# Reshaping a nanobody around a phenylalanine

A phenylalanine projects from a strand of our target, a DUF6916 domain-containing protein from Shewanella, and all three complementarity-determining regions (CDRs) of our starting nanobody meet at it. All structures and binding changes described here come from computer prediction, with nothing measured at the bench.

Target sequence: MIDQANNLPIPSYQTFKQLIGKTVNVEDPQGNHLELIIDEIVTGSAHNQNYESFTTRLKDTLPNRVPQGCYTFSHPIIGKQWLFCSAISATQYEIVINREVEL

Starting nanobody sequence: DVQLVESGGGLVQPGGSLRLSCAASESISSINVLAWYRQGPGEQRELVAVILLTGSTYYADSVKGRFTISRDNAKNMVYLLMSNLRPEDTAVYYCNRYQHIPWGQGTQVTVSS

Modelled complex:
Amino acid sequence: MIDQANNLPIPSYQTFKQLIGKTVNVEDPQGNHLELIIDEIVTGSAHNQNYESFTTRLKDTLPNRVPQGCYTFSHPIIGKQWLFCSAISATQYEIVINREVEL
Amino acid sequence: DVQLVESGGGLVQPGGSLRLSCAASESISSINVLAWYRQGPGEQRELVAVILLTGSTYYADSVKGRFTISRDNAKNMVYLLMSNLRPEDTAVYYCNRYQHIPWGQGTQVTVSS
């Protein structure tokens, strides 16, 4: 069993907030790596103390490097997270997280 | 708002197969991202499979090679074909649009020996 860093549960809103301003590694299906900066975390209308709904916004310094799709995002604080990433502009991306607080 | 209703869950033995269905109340022809999620006992809901309007598909490592997502835009249906099922696949399965809330009721899949 070797999933401490690879298959962690989806992190909380508070955990993602710790990454604002920091870089995360993004691995594509071919094993190529690049880094994106976590720019801000925006809560959605369903976000409350029992249910977290938030969008992590990321930015790049070079355009068009992350076409929409699923990627592995990693950082020591969040481990490895397989997530769908949407492009909202040439250098801006979004990841939506929905999770229940304390099941 | 498009309503999505899951069905087709049940009790199955390890190694068995099931096909889950997701019926949409309106046309899905313009919905870019449709997905299946699952939630096991005491766990968060996790993304299992994604299908884009283009036909591109993505799968979590835990299900890759065993599950197949498909969409039938003419019938307003999304499917998840599950094969070689394992006890750890036991969960409530949800169909949804990416970034859309609320969740449906889901359909229970139980894999037990």
């Amino acid at each position: 069993m070797i999933d401490q860093a690879n298959n962690l549960p989806i992190p909380s809103y508070q955990t993602f907030k710790q990454l604002i301003g920091k870089t995360v590694n993004v691995e594509d299906p071919q094993g190529n790596h690049l880094e994106l900066i976590i720019d801000e975390i925006v809560t959605g209308s369903a976000h409350n103390q029992n249910y977290e709904s938030f969008t992590t916004r990321l930015k790049d310094t070079l355009p068009n490097r992350v076409p929409q799709g699923c990627y592995t995002f990693s950082h020591p604080i969040i481990g490895k997270q397989w997530l769908f990433c949407s492009a909202i502009s040439a250098t801006q991306y979004e990841i939506v997280i929905n999770r229940e607080v304390e099941l | 708002d498009v309503q999505l209703v899951e069905s087709g869950g049940g009790l199955v033995q390890p190694g068995g197969s099931l096909r889950l269905s997701c019926a949409a109340s309106e046309s899905i022809s313009s919905i870019n991202v449709l997905a299946w999620y699952r939630q096991g006992p005491g766990e968060q809901r996790e993304l299992v499979a994604v299908i884009l309007l283009t036909g591109s598909t993505y799968y979590a490592d835990s299900v890759k090679g065993r599950f197949t997502i498909s969409r039938d835009n003419a019938k307003n249906m999304v499917y998840l074909l599950m094969s070689n099922l394992r006890p750890e696949d036991t969960a409530v399965y949800y169909c949804n649009r990416y970034q859309h809330i609320p969740w449906g009721q889901g359909t229970q899949v139980t894999v037990s020996s």

Residues are numbered sequentially along each chain, not by an antibody scheme. The phenylalanine is target F84, and binder residues V33, V50, L52 and Y98 gather around it. Nearby, target W82 lies against binder L47, Y58 and A60. The nanobody's framework adds polar contacts, with Q39, Q44 and R45 engaging target E100.

Each trial modifies the working design, meaning the best design so far, and is compared with it. Substitutions carry forward only when predicted binding improves.

## Trial 1: Y98I

Given Y98I, the model expects weaker binding. In CDR3, Y98 rests against target F84 and hydrogen bonds to the backbone of target F84 and V96. An isoleucine side chain cannot make those bonds, and its branched shape may fit poorly beside the ring. The variant has no reliable pose in which to check this, and the starting sequence remains the working design.

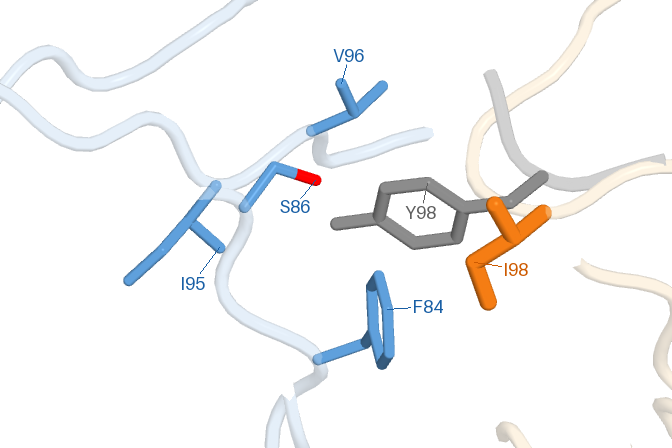
Y98I is overlaid on the earlier pose, with the old side chain gray, the new one orange, and target F84, S86, I95 and V96 blue. Each close-up shows one of several predicted models, with close polar atoms joined by dashes; the text follows the consensus of the predictions, so the two can differ.

## Trial 2: Y59T

Following Y59T, the nanobody is predicted to bind far less tightly. Y59, in CDR2, only grazes target W82, yet with threonine here the model cannot place the binder with confidence. So light a contact does not explain the loss. Perhaps the tyrosine supports the nanobody's own structure, and it stays in place.

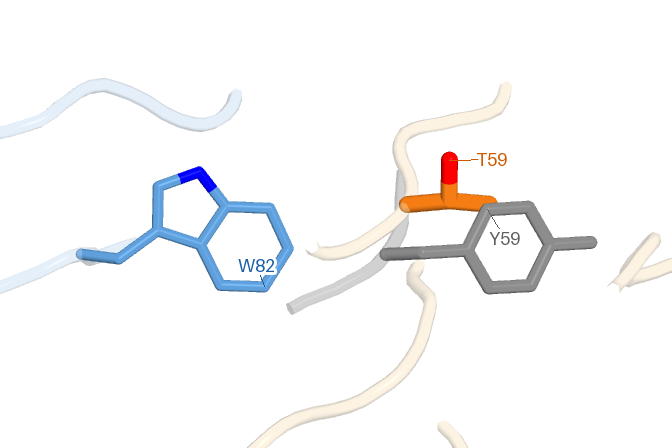
Y59T is shown beside target W82.

## Trial 3: Y58K and Y59E

The computed verdict on Y58K with Y59E is greatly reduced binding. Y58, also in CDR2, lies across target G69, C70 and W82, while Y59 brushes W82. Two aromatic residues become charged ones beside a largely nonpolar patch, and no dependable pose emerges. Charge may be unwelcome there, but the effects of the two substitutions cannot be separated. Neither is kept.

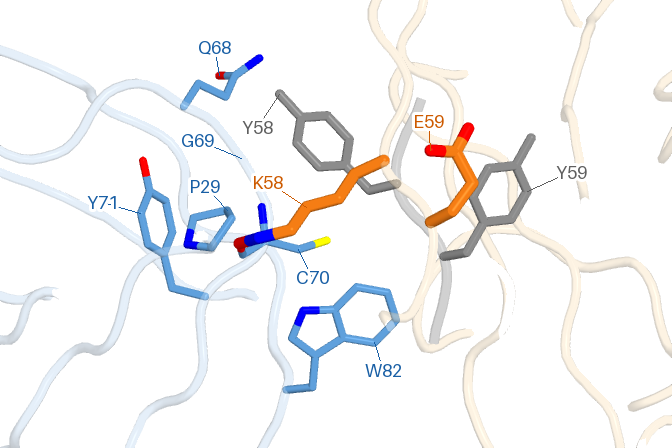
Y58K and Y59E appear with target P29, Q68, G69, C70, Y71 and W82.

## Trial 4: V50Q

Predicted binding to the target after V50Q is sharply reduced. V50 gives CDR2 a compact hydrophobic contact with target C70 and F84. Glutamine is longer, and its amide is costly to bury without hydrogen-bonding partners. Either feature could be responsible, since the variant's placement is too uncertain to inspect. Valine is retained.

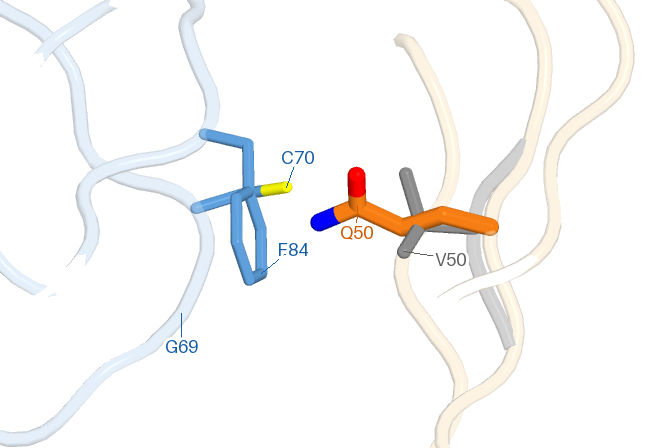
V50Q is superimposed on the earlier pose near target G69, C70 and F84.

## Trial 5: Y98E

One would expect the Y98E variant to bind more tightly than the working design. Glutamate gives up the tyrosine's hydrogen bonds to the target backbone, but it stays against target F84 and forms a hydrogen bond to target S86. Elsewhere, binder L47 gains contact with target L83.

A plausible reading is that glutamate's methylene groups can lie beside the ring while its carboxylate reaches a polar partner. The tyrosine's bonds are evidently dispensable, so their loss alone is unlikely to explain Y98I. Y98E joins the working design.

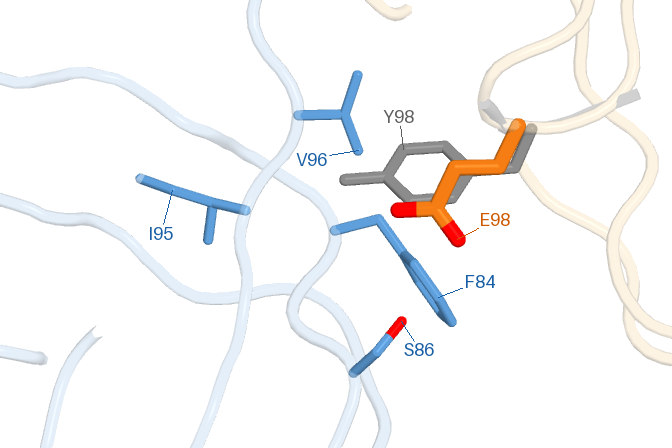
Y98E is shown among target F84, S86, I95 and V96.

## Trial 6: Y58W

The modelled affinity with Y58W trails that of the working design by a wide margin. Tyrosine at this CDR2 position spans target G69, C70 and W82, whereas the tryptophan variant yields no trustworthy complex. An aromatic ring is therefore not enough, and the larger indole may be hard to accommodate. The substitution is dropped.

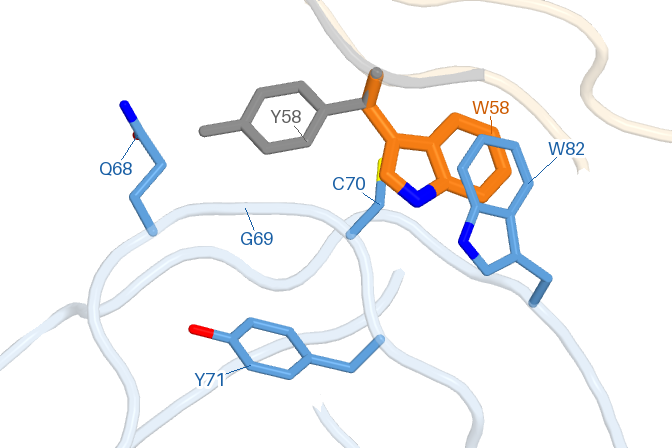
Y58W is overlaid on the earlier pose beside target Q68, G69, C70, Y71 and W82.

## Trial 7: N32G

Given N32G, the model expects improved binding. N32, in CDR1, hydrogen bonds to target Q68, while the glycine that replaces it has no lasting contact with the target. The contacts do not explain the gain. Glycine permits backbone angles that other residues disfavor, so it may let the loop settle more comfortably. The working design now carries N32G and Y98E.

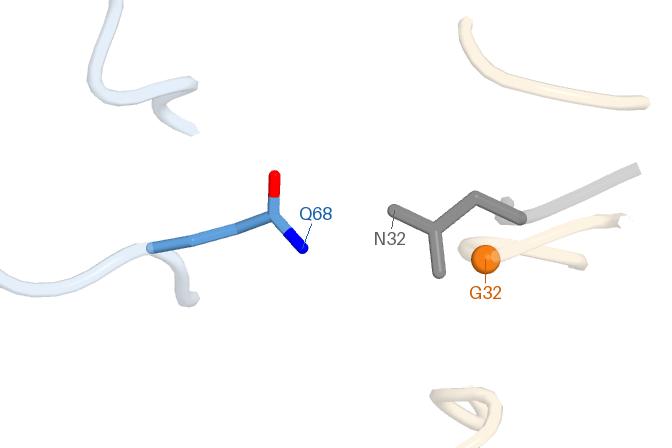
N32G appears next to target Q68.

## Trial 8: Y58V

Following Y58V, the nanobody is predicted to hold the target much more weakly. Valine is hydrophobic, but it is short and branches close to the backbone, a shape that may poorly replace tyrosine against target G69, C70 and W82. The binder's position becomes too uncertain to assign new contacts. Y58 stays in the working design.

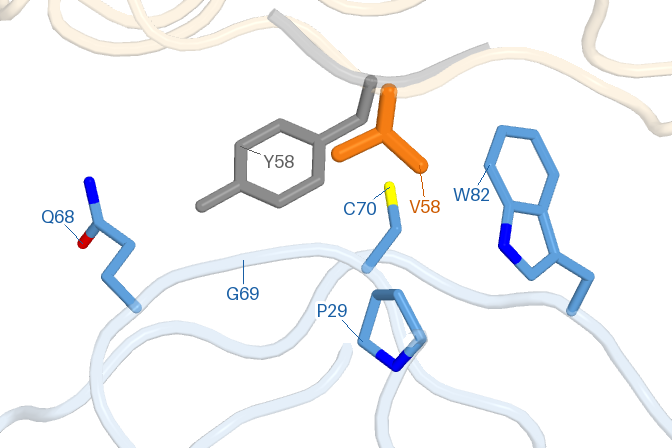
Y58V is shown with target P29, Q68, G69, C70 and W82.

## Trial 9: V33I

The model's verdict on V33I is reduced binding. This CDR1 position leans on target F84 with either side chain, so the contact itself does not account for the difference. Isoleucine adds just one carbon, which may crowd a space that valine already fills well. The working design is unchanged.

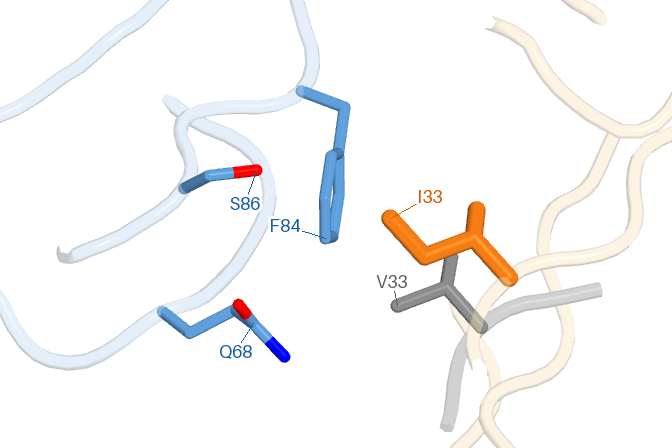
V33I appears beside target Q68, F84 and S86.

## Trial 10: V33G

Computed binding after V33G is greatly reduced. Without a side chain, position 33 goes from resting on target F84 to scarcely reaching it. Binder L52 picks up a contact with target Q68, but binder Y58 loses its contact with target W82. Removing valine probably leaves a gap beside the phenylalanine, and consecutive glycines at 32 and 33 may also loosen CDR1. V33 is kept.

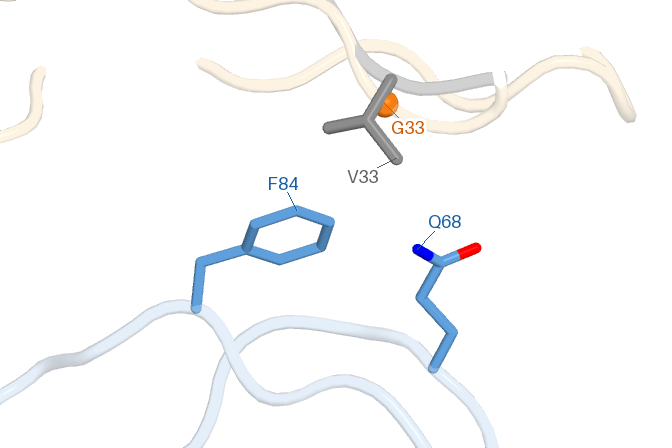
V33G is shown near target Q68 and F84.

## Trial 11: E98D and I101V

One would expect the variant with E98D and I101V to bind far more weakly than the working design. In CDR3, E98 touches target F84 and hydrogen bonds to S86, while I101 sits against target A46, Y51 and N98. Each substitution preserves the chemistry but removes a carbon, and the model finds no convincing pose. Either could be responsible, and both are discarded.

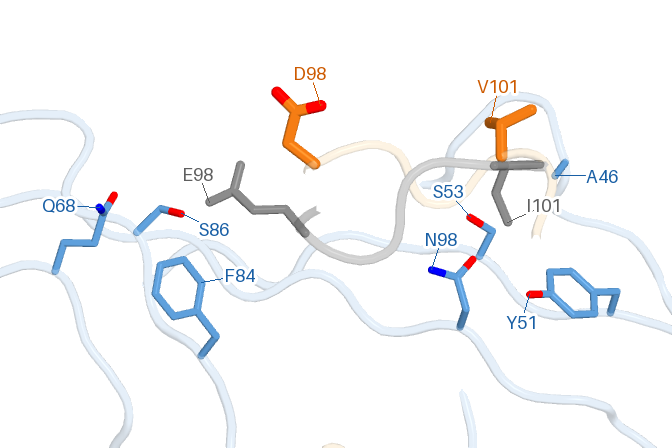
E98D and I101V are overlaid on the earlier pose with target A46, Y51, S53, Q68, F84, S86 and N98.

## Trial 12: L52D and I101L

The predicted affinity with L52D and I101L falls far below that of the working design. L52, in CDR2, lies against target F84, where aspartate would bring a charge to a nonpolar ring. Leucine at 101 remains hydrophobic but changes the shape offered to target A46, Y51 and N98. Chemistry makes L52D the likelier cause, though neither substitution is tested alone and the variant has no reliable pose. Neither carries forward.

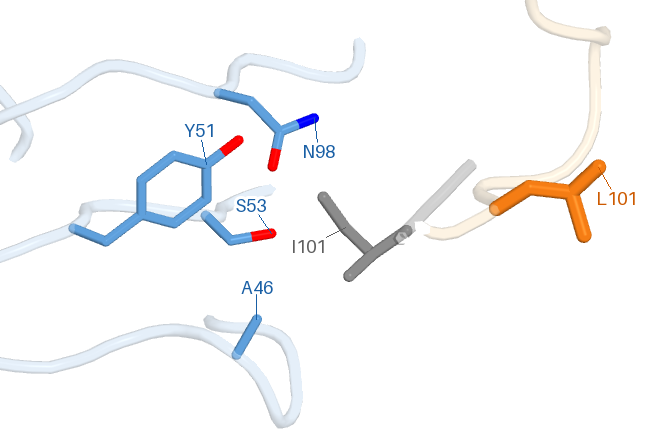
I101L is superimposed on the earlier pose near target A46, Y51, S53 and N98.

## Trial 13: Y59M

Given Y59M, the model expects severely diminished binding. Methionine offers more hydrophobic bulk at this CDR2 position than threonine does, yet the complex again becomes uncertain. The tyrosine's glancing contact with target W82 gives little explanation, and a flexible nonpolar chain apparently cannot fill its role. Y59 remains.

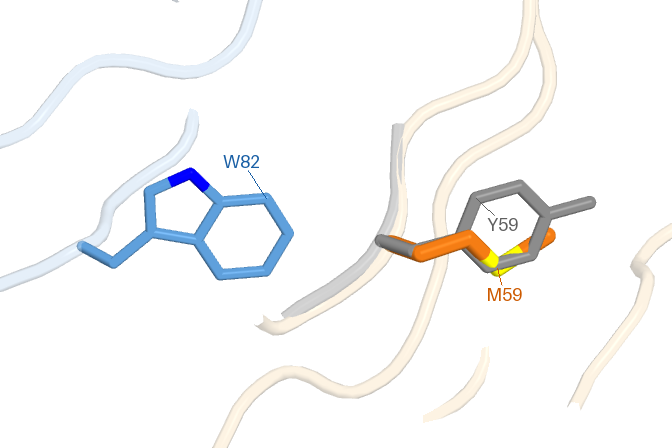
Y59M is overlaid on the earlier pose beside target W82.

## Trial 14: Y58P

Following Y58P, the nanobody is predicted to bind more tightly. Proline keeps the tyrosine's contacts with target C70 and W82. It no longer reaches target G69, which binder L52 now touches instead.

Small size and hydrophobicity cannot be the whole reason, because valine has both and fares badly here. Proline's ring restricts the backbone, and it may hold this part of CDR2 in a shape that suits the patch. Y58P joins N32G and Y98E in the working design.

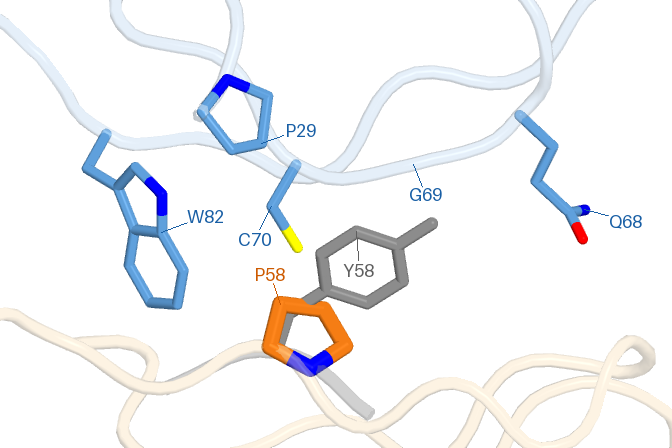
Y58P appears with target P29, Q68, G69, C70 and W82.

## Trial 15: E98D

The computed verdict on E98D alone is much weaker binding. In the current working design, E98 still rests on target F84, although its hydrogen bond to S86 is no longer seen. Aspartate hardly reaches F84, and the binder shifts, losing the packing of its Q44 against target E100 and its V50 against F84.

The shorter side chain may hold its charge too close to the nonpolar cluster. This suggests that E98D could account for trial 11, though it does not show that I101V is harmless. Aspartate is not adopted.

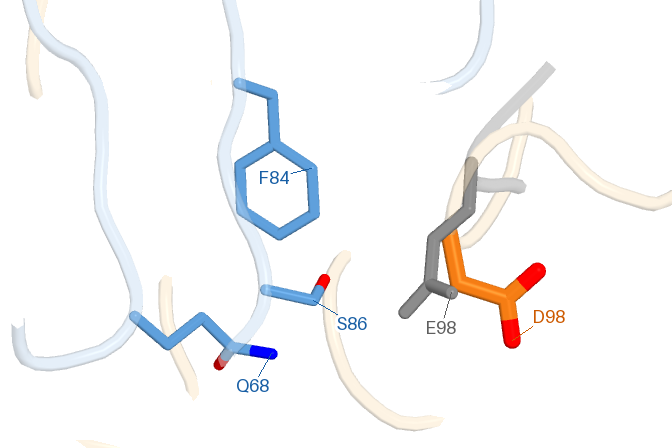
E98D is shown beside target Q68, F84 and S86.

## Trial 16: Y59W

Modelled binding after Y59W is sharply reduced. Y59 still only skims target W82, and the tryptophan variant cannot be placed reliably. Small polar, flexible nonpolar and larger aromatic replacements have now all fared poorly. That pattern suggests a specific structural role for tyrosine, which its target contact does not reveal. The working design keeps it.

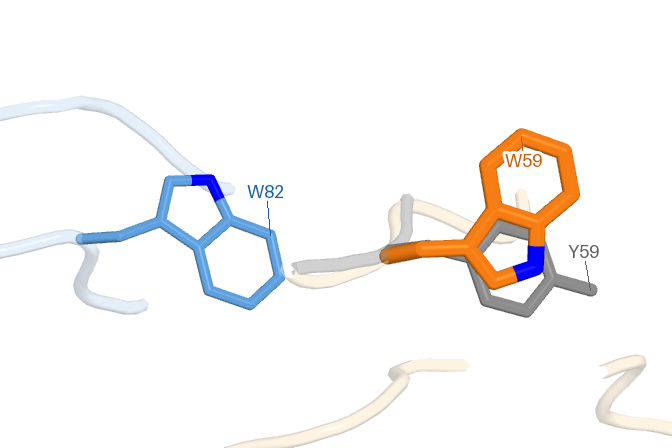
Y59W appears next to target W82.

## Trial 17: V33T

One would expect the V33T variant to bind more weakly than the working design. Threonine is close to valine in shape, preserves the contact with target F84 and even adds a hydrogen bond to target Q68. The cost of stripping water from a hydroxyl beside the ring may outweigh that new bond. Valine stays in CDR1.

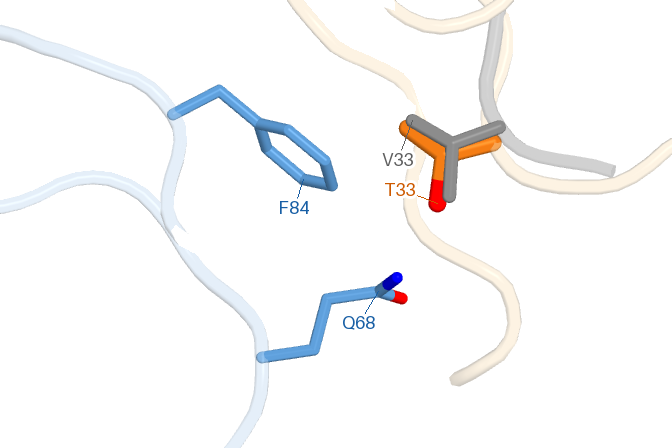
V33T is shown with target Q68 and F84.

## Trial 18: E98A and Q99G

The predicted affinity conferred by E98A with Q99G exceeds that of the working design. Alanine maintains the contact with target F84 without carrying a charge. Before the change, binder Q99 lies against target V96 and hydrogen bonds to the backbone of target V96 and N98, as well as to the N98 side chain. Glycine loses these side-chain interactions but retains a hydrogen bond from its own backbone to N98.

Removing charge near F84 may help, or a less bulky CDR3 may seat more easily. Neither substitution can be credited separately, and both enter the working design.

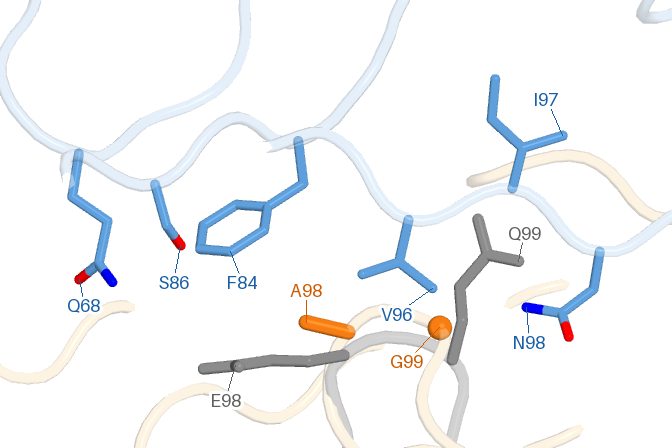
E98A and Q99G appear among target Q68, F84, S86, V96, I97 and N98.

## Trial 19: V50Y

Given V50Y, the model expects greatly diminished binding. Valine fits against target C70 and F84, whereas the tyrosine variant produces no credible pose. Tyrosine and glutamine are both longer than valine and both have polar tips, so their shared outcome suggests a confined, nonpolar space at this CDR2 position. V50 is retained.

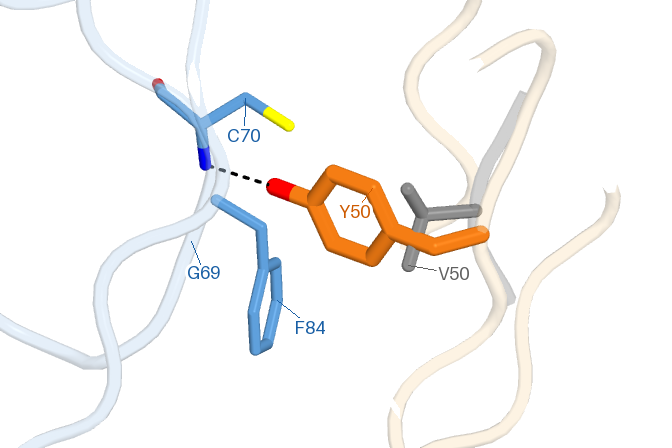
V50Y is shown near target G69, C70 and F84.

## The resulting design

The best design overall comes from trial 18 and differs from the start by N32G, Y58P, Y98A and Q99G. Its interface is modelled with confidence, and it is predicted to bind far better than the starting nanobody.

Final sequence: DVQLVESGGGLVQPGGSLRLSCAASESISSIGVLAWYRQGPGEQRELVAVILLTGSTPYADSVKGRFTISRDNAKNMVYLLMSNLRPEDTAVYYCNRAGHIPWGQGTQVTVSS

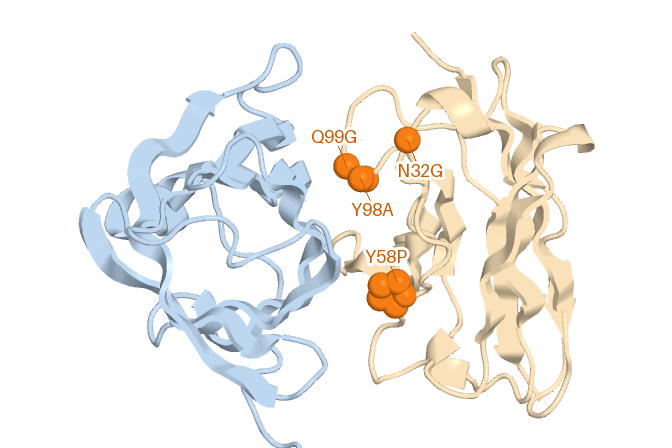
The whole final complex shows the target in pale blue and the binder in pale orange, with side chains that differ from the start as orange spheres.

## What this target wants from a binder

The predictions favor a closely fitted nonpolar surface around target F84, W82 and C70. Binder V33, L47, V50, L52 and A98 surround F84, while L47, P58 and A60 cover W82, and V50 and P58 meet C70. Among the residues tried, valine is preferred at 33 and 50, and proline at 58. Tyrosine is favored at 59 despite its faint contact with the target.

In the loops, the predictions favor glycine at 32 and the pairing of alanine at 98 with glycine at 99, even at the expense of side-chain hydrogen bonds. Polar contacts remain from the G99 backbone to target N98 and from framework Q39 and Q44 to target E100. Binder I101 and W103 add packing against target A46 and N98, respectively. The framework positions are untested, and I101 is never changed alone, so their best side chains remain open.

The predictions argue against enlarging, removing or adding polarity to the side chain at 33, against longer polar residues at 50, against tryptophan or valine at 58, and against isoleucine or aspartate at 98. Charges at 52, 58 and 59 also look unfavorable, although that evidence comes only from paired substitutions. Around this phenylalanine, the predictions favor a snug, compact fit over extra bulk or extra hydrogen bonds.